# Reshaping a minibinder against a DauR-like regulator

Our target is a transcriptional regulator annotated as a DauR-like helix-turn-helix domain-containing protein. The site we are looking at is a largely hydrophobic surface where a helix lies beside strands, with charged loop residues around its rim.

Here is the target sequence: MTPPADEPFVTAVKPLVDAIGGELIAPDRAQGDDVVLSWEGRAVVAVRLPHLSASLDHILAELRRRHGVPLRDLDRRTKQSVVRVLEQRGAFSMRHGVETVATALGVSRFTVYNYLNRENAERAAGPGAGGPEERGGAGGA

And here is the starting design, a 67-residue minibinder: SDEEIIEESLKEIRRLVKELGADPDKIEKKIKEEMKAFPDSEGQIKYLKQFIKILRKQVKIEKAARQ

Predicted starting complex, target first:
């Protein structure tokens, strides 16, 4: 059940809740960790907050299933591709995202940062920069 | 004053957002856009305090997950 869209407070809070990965829930369906919000003395909406570590674990489990082997056993090029997917899925917006991904891939945090830097350099270089990873970071054309 | 309360509320929101690993500049921009929907400073302060309630709960959840 969705909260009423015509409440000005609910309308104003929705973009912010969405930005932090939360979900709006009817106030009478609020559960333990949900935050019930009151406006003018009335419960108008509840917010279900993500458990960000659990959400990242779900994404990592999905990637493991897709590749068919533990992520730590992937070759370097494939690990770089996984880091790109994780960045696109928001994994590195969390304080612990880099550490969690590093552990799952079996690499150092420094290596994850290097993969992120290589991925960004490839995107900035645009189409036609189709290098193997040995030259991927140097695609200035 | 109400202006000072708003400023302190925005500071707290930025601190909590940064602790969550999100971009405080982006969140503050969204907040300032949405605050325009409230006709006076009292409504704006109530709105900001509700969002602080949300952020504090999220920080608590994340700290518990790290423990």
């Amino acid at each position: 059940m969705t909260p009423p869209a015509d409440e000005p407070f609910v309308t104003a809070v929705k973009p912010l809740v969405d930005a932090i990965g939360g979900e709006l829930i009817a106030p009478d369906r609020a559960q333990g960790d949900d935050v019930v919000l009151s406006w003018e003395g009335r419960a108008v909406v509840a917010v279900r907050l993500p458990h960000l570590s659990a959400s990242l674990d779900h994404i990592l489990a999905e990637l493991r299933r897709r590749h068919g082997v533990p992520l730590r056993d992937l070759d370097r090029r494939t690990k770089q591709s996984v880091v790109r997917v994780l960045e696109q899925r928001g994994a590195f917006s969390m304080r612990h995202g880099v550490e969690t991904v590093a552990t799952a891939l079996g690499v150092s945090r420094f290596t994850v940062y290097n993969y992120l830097n290589r991925e960004n350099a490839e995107r900035a270089a645009g189409p036609g920069a189709g290098g193997p990873e040995e030259r991927g970071g140097a695609g200035g054309a | 004053s109400d202006e000072e309360i708003i400023e302190e509320s925005l500071k707290e929101i930025r601190r909590l957002v940064k602790e969550l690993g999100a971009d405080p500049d982006k969140i503050e921009k969204k907040i300032k856009e949405e605050m325009k929907a409230f006709p006076d400073s009292e409504g704006q302060i109530k709105y900001l305090k509700q969002f602080i309630k949300i952020l504090r709960k999220q920080v608590k959840i994340e700290k518990a997950a790290r423990q």

The binder's second helix lies against A12, P15, L16 and A19 of the target helix, and the loop that follows reaches target F9 and W39. Its third helix spans both the target helix and the strand residues V35, L37 and V47.

All structures and binding effects here are computed predictions, with nothing measured. Each round makes a replacement in the best design so far, which we call the baseline.

## Round 1: E34→N

We begin in the binder's second helix with E34→N, which scores below the baseline. Glutamate rests against target A12 and P15, whereas asparagine keeps only A12, and the binder shifts on the target. The shorter side chain may lack the reach to cover this patch.

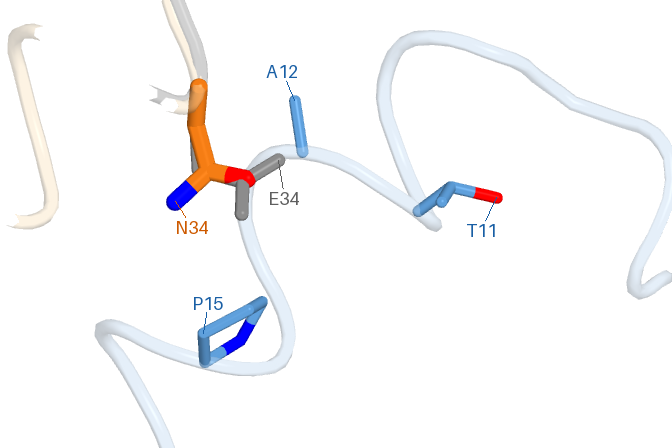
E34→N near target T11, A12 and P15, with the old binder laid onto the new pose, the old side chain gray, the new one orange and target residues blue. In every panel, a dashed line is a polar contact in that particular model; the discussion ignores those that don't recur across predictions.

## Round 2: K57→F

In the third helix, K57→F is predicted to be severely damaging. Lysine lies along target V35 and L49 and forms a salt bridge with target D33. With phenylalanine, the binder cannot be placed reliably. A ring offers hydrophobic surface but no charge, so losing the partner for that aspartate is a plausible cause.

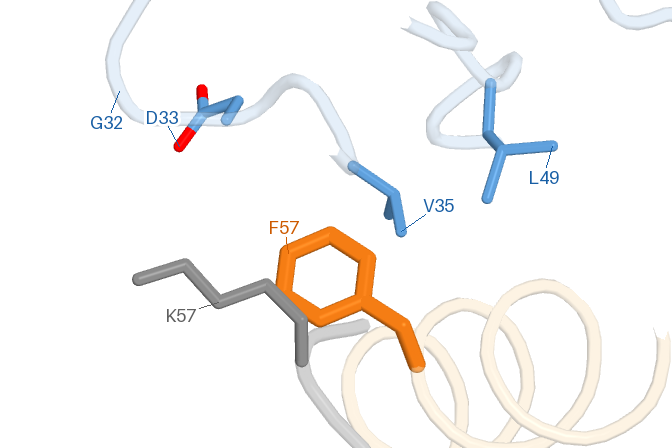
K57→F beside target G32, D33, V35 and L49.

## Round 3: Q58→V

One position along, Q58→V is computed to be unfavorable. Glutamine touches L49 and P50 in a target loop, while the valine design has no dependable docking arrangement. Valine may be too short to reach the loop, and its branching is also less suited to a helix.

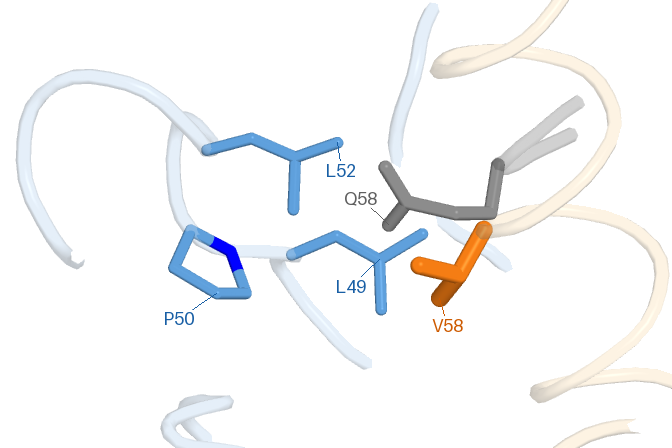
Q58→V with target L49, P50 and L52.

## Round 4: G43→K

Near the start of the third helix, G43→K scores above the baseline. Glycine only grazes target W39. Lysine lies against that ring and forms a salt bridge with target E40, and farther away binder A65 picks up target L52. The chemistry seems well matched, with a hydrocarbon stem for the tryptophan and a positive tip for the glutamate. We carry K43 forward.

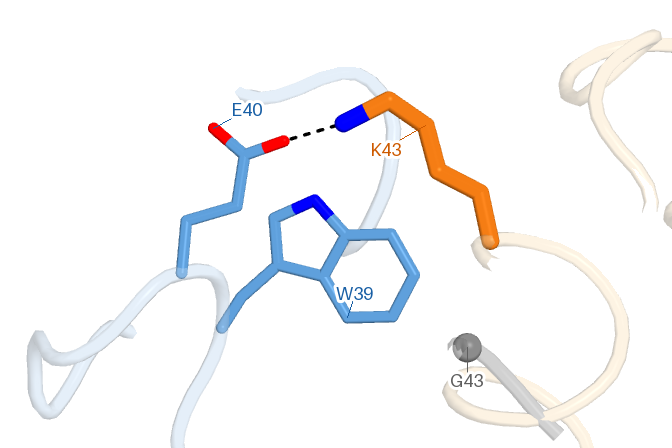
G43→K next to target W39 and E40.

## Round 5: E62→H

Toward the other end of that helix, E62→H is predicted to be tolerated, with no real change. Glutamate just brushes target S55, and histidine finds no consistent partner, so there appears to be little to lose here. The baseline keeps E62.

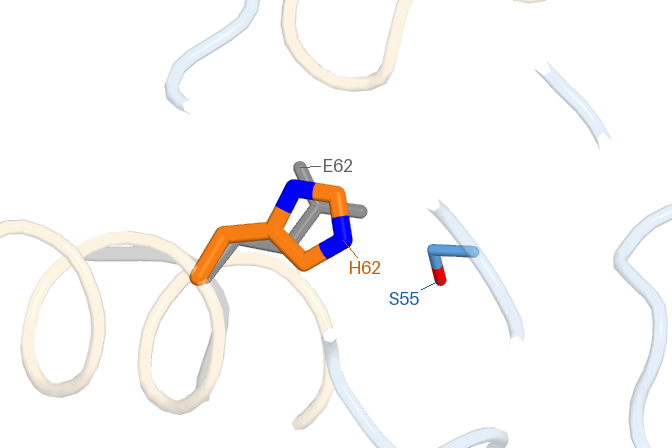
E62→H shown with target S55.

## Round 6: F38→N

In the binder's loop, F38→N is computed to be strongly unfavorable. Phenylalanine nestles among target F9, A12 and W39, and with asparagine the arrangement of the complex becomes uncertain. A small polar amide is probably a poor substitute for a ring in such aromatic surroundings.

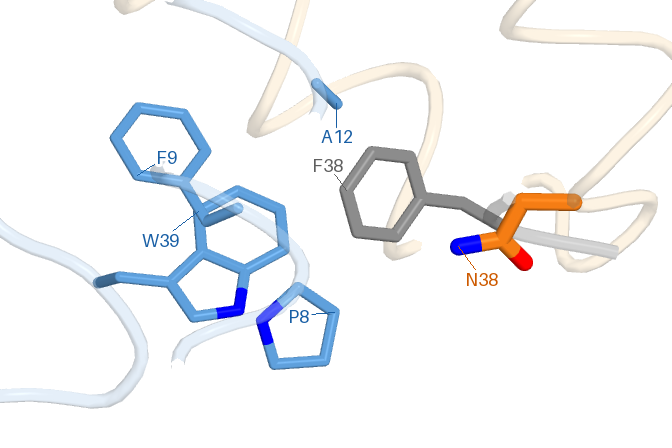
F38→N among target P8, F9, A12 and W39, with the variant laid onto the earlier design's pose.

## Round 7: F51→R

Midway along the third helix, F51→R scores far below the baseline. Phenylalanine covers L16 and I20 on the target helix, while the arginine design yields no trustworthy placement. The likely difficulty is burying a charge against side chains that cannot compensate for it.

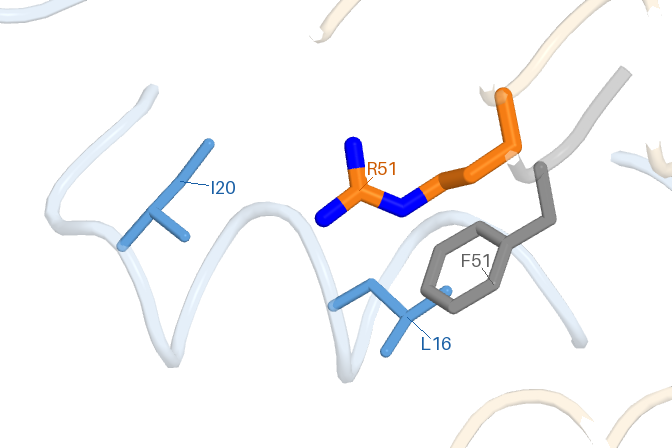
F51→R facing target L16 and I20.

## Round 8: F51→W

At the same position, F51→W is predicted to be highly damaging. Tryptophan keeps target L16 and reaches V13 and V17, but gives up I20. Binder L55 loses its contact with target I20 as well. The larger ring may disturb the neighboring packing, so we see that new contacts need not mean a better fit.

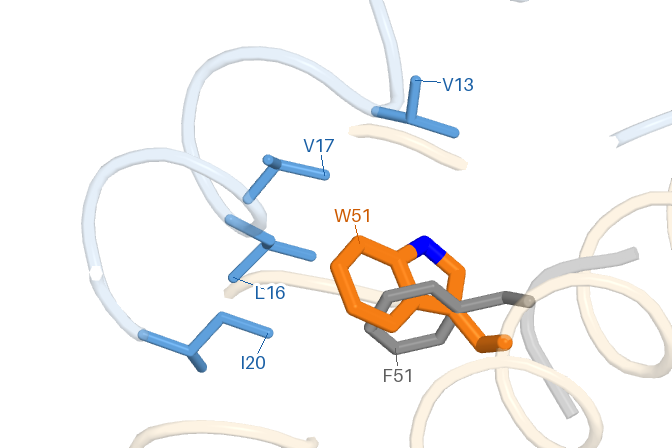
F51→W with target V13, L16, V17 and I20.

## Round 9: E34→D

Back in the second helix, E34→D scores far below the baseline. Where glutamate meets target A12 and P15, aspartate leaves us without a reliable complex to inspect. The charge is unchanged, which points toward shorter reach or aspartate's weaker preference for helices.

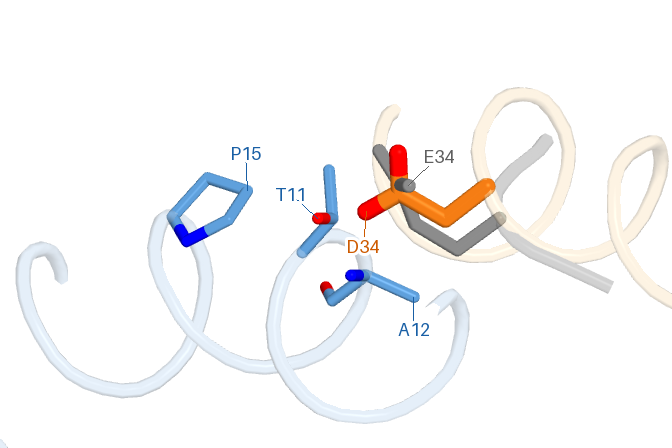
E34→D near target T11, A12 and P15.

## Round 10: Q50→M

Next is Q50→M in the third helix, computed to be very unfavorable. Glutamine sits against target F9 and L37 and hydrogen-bonds to the backbone of target S38. The methionine design settles into no convincing position. Methionine is similar in length but has no amide, suggesting that the bond to the strand matters.

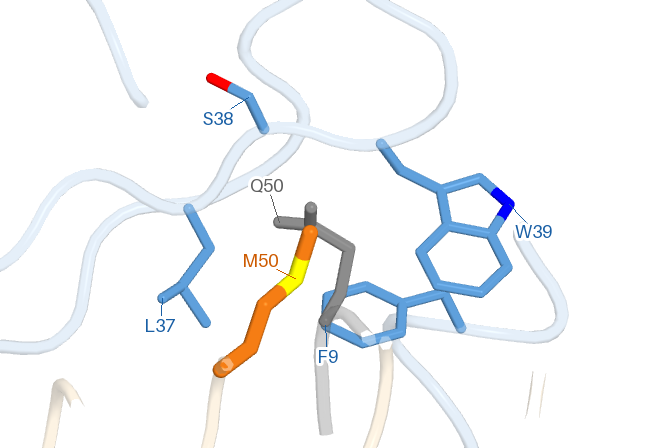
Q50→M beside target F9, L37, S38 and W39.

## Round 11: E34→K

The replacement E34→K scores below the baseline. Lysine touches target A12 and P15 just as glutamate does, so the contacts do not explain the drop. Taken with asparagine and aspartate, it suggests that both glutamate's length and its charge may count.

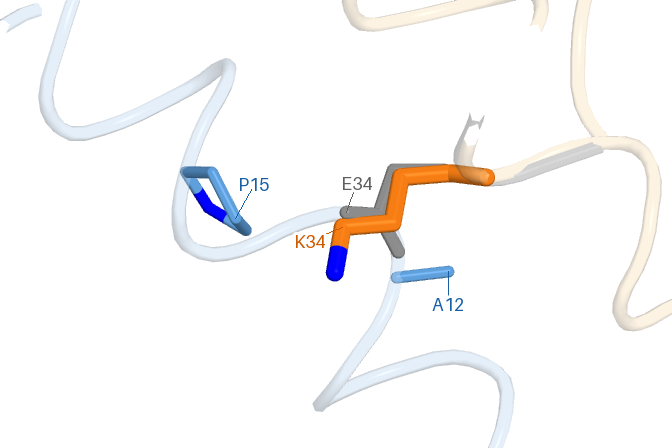
E34→K at target A12 and P15, with the old binder laid onto the new pose.

## Round 12: Y47→L

In the third helix, Y47→L is predicted to be tolerated, coming out about level with the baseline. Tyrosine contacts target F9, A12, V13, L16 and W39, and hydrogen-bonds to the A12 backbone. Leucine retains F9, A12 and W39, without the hydrogen bond.

The binder also shifts, so that its K30, F38 and A65 lose target L16, F9 and L52, respectively. The contacts do not tell us why these losses cost so little. We stay with Y47.

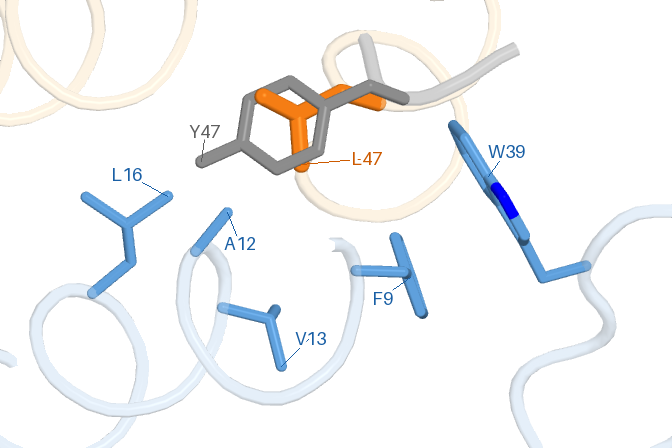
Y47→L among target F9, A12, V13, L16 and W39.

## Round 13: Y47→W

Now take Y47→W, which is computed to be strongly unfavorable. Tryptophan keeps most of tyrosine's partners but loses target V13 and the bond to the A12 backbone. Leucine loses those too and is tolerated, so the bulk or shape of tryptophan is the likelier problem.

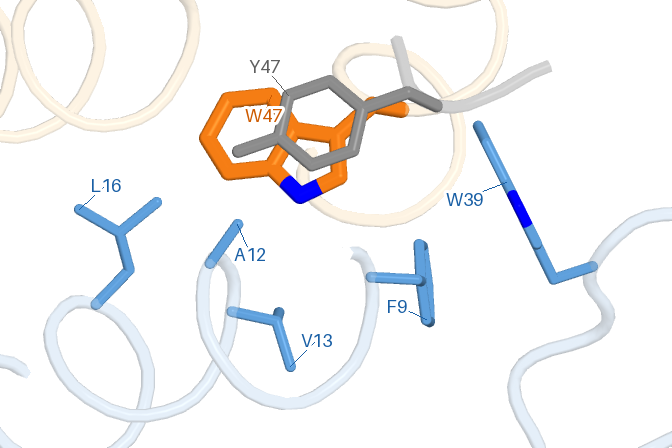
Y47→W with target F9, A12, V13, L16 and W39.

## Round 14: I54→V

Farther along the third helix, I54→V is predicted to be advantageous. Both side chains sit on target L37 and V47. Elsewhere, binder I61 gains target H51, while binder A65 loses target L52. The local contacts offer no explanation, though trimming a carbon may let the helix seat more comfortably on the strands. V54 joins K43 in the baseline.

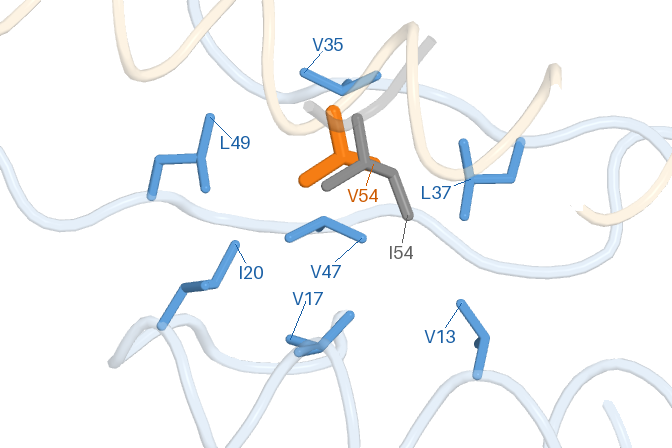
I54→V amid target residues including I20, L37, V47 and L49.

## Round 15: E62→Y

With E62→Y, the design scores about the same as the baseline. Glutamate has no lasting target contact at this stage, and tyrosine reaches target L52. As with histidine, little changes overall, which suggests a peripheral position. E62 stays.

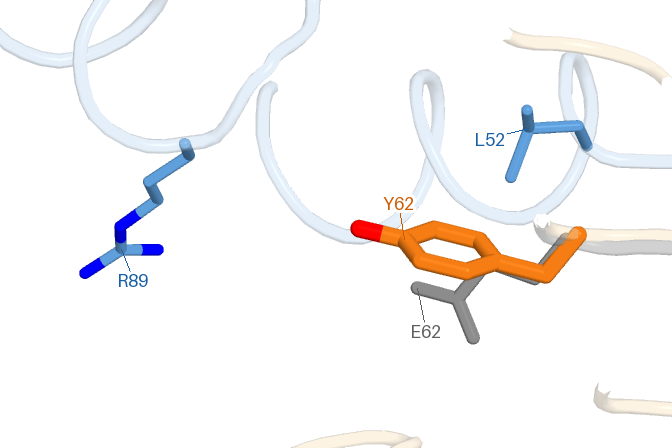
E62→Y near target L52 and R89, with the old binder laid onto the new pose.

## Round 16: F38→Y

Returning to the binder's loop, F38→Y is predicted to be severely damaging. Tyrosine holds on to target A12 and W39 but loses F9. Only a hydroxyl has been added, so together with asparagine this suggests a pocket that accommodates polar groups poorly.

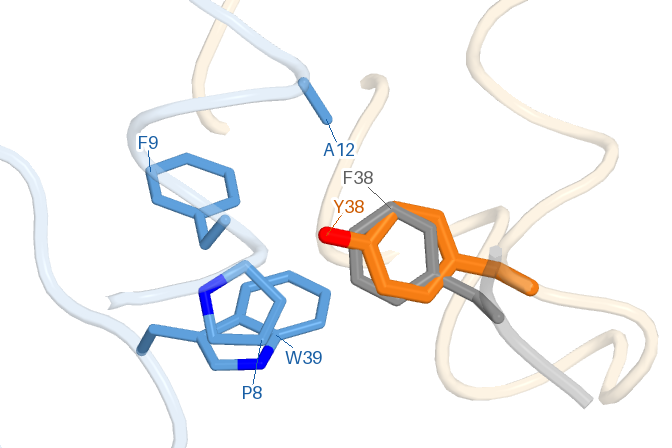
F38→Y among target P8, F9, A12 and W39.

## Round 17: Q58→K

In the third helix, Q58→K is computed to be favorable. In this baseline, glutamine touches only target L49. Lysine keeps that contact, lies against target I20 and hydrogen-bonds to its backbone, while binder V54 gains target L49. A long, flexible side chain can apparently bridge the target's loop and helix, which also fits the poorer result with valine. We keep K58.

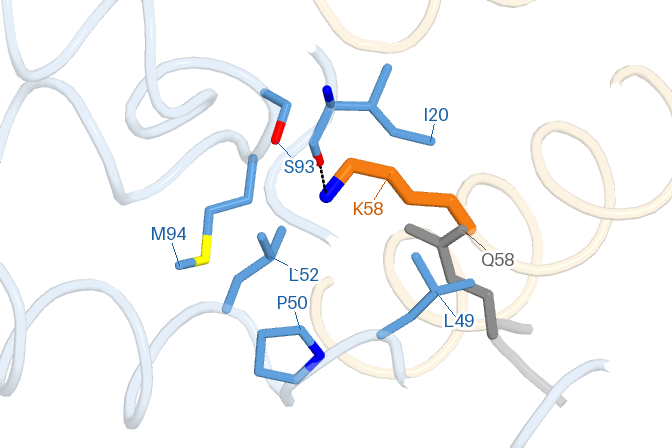
Q58→K with target I20, L49, P50, L52, S93 and M94.

## The resulting design: G43→K + I54→V + Q58→K

The best design carries G43→K + I54→V + Q58→K. It scores far above the start, and its interface is predicted with confidence.

Its sequence is: SDEEIIEESLKEIRRLVKELGADPDKIEKKIKEEMKAFPDSEKQIKYLKQFIKVLRKKVKIEKAARQ

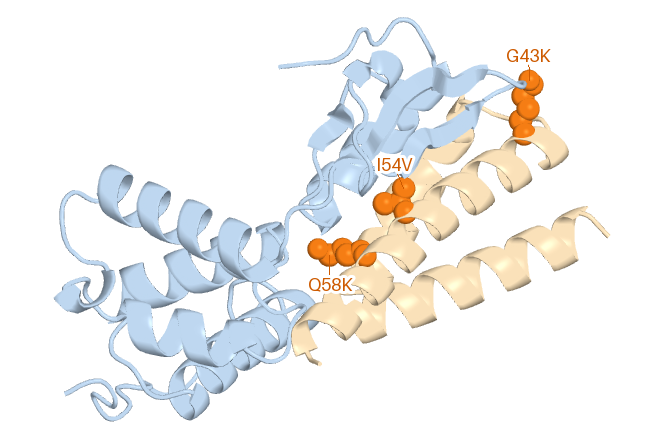
The final complex, with the target pale blue, the binder pale orange and the side chains of G43→K + I54→V + Q58→K as orange spheres.

## What this target wants from a binder

The predictions favor a hydrophobic center with closely fitted side chains. That means phenylalanine at binder position 38 against target F9, A12 and W39, phenylalanine at 51 against target L16 and I20, and valine at 54 on the target strands. Binder position 47 accepts tyrosine or leucine.

Around that center, they favor long side chains that pack with their stems and bond with their tips. Binder K43 and K57 pair with target E40 and D33, while binder Q50 and K58 reach the target backbone at S38 and I20. Glutamate is the best of the residues tried at binder position 34, and position 62 appears permissive.

On the binder, the predictions argue against tryptophan at 47 or 51, added polarity at 38, arginine at 51, shorter side chains at 34 or 58, and nonpolar substitutes at 50 or 57. Even a conservative-looking replacement can be costly in these models, so size and polarity need matching position by position.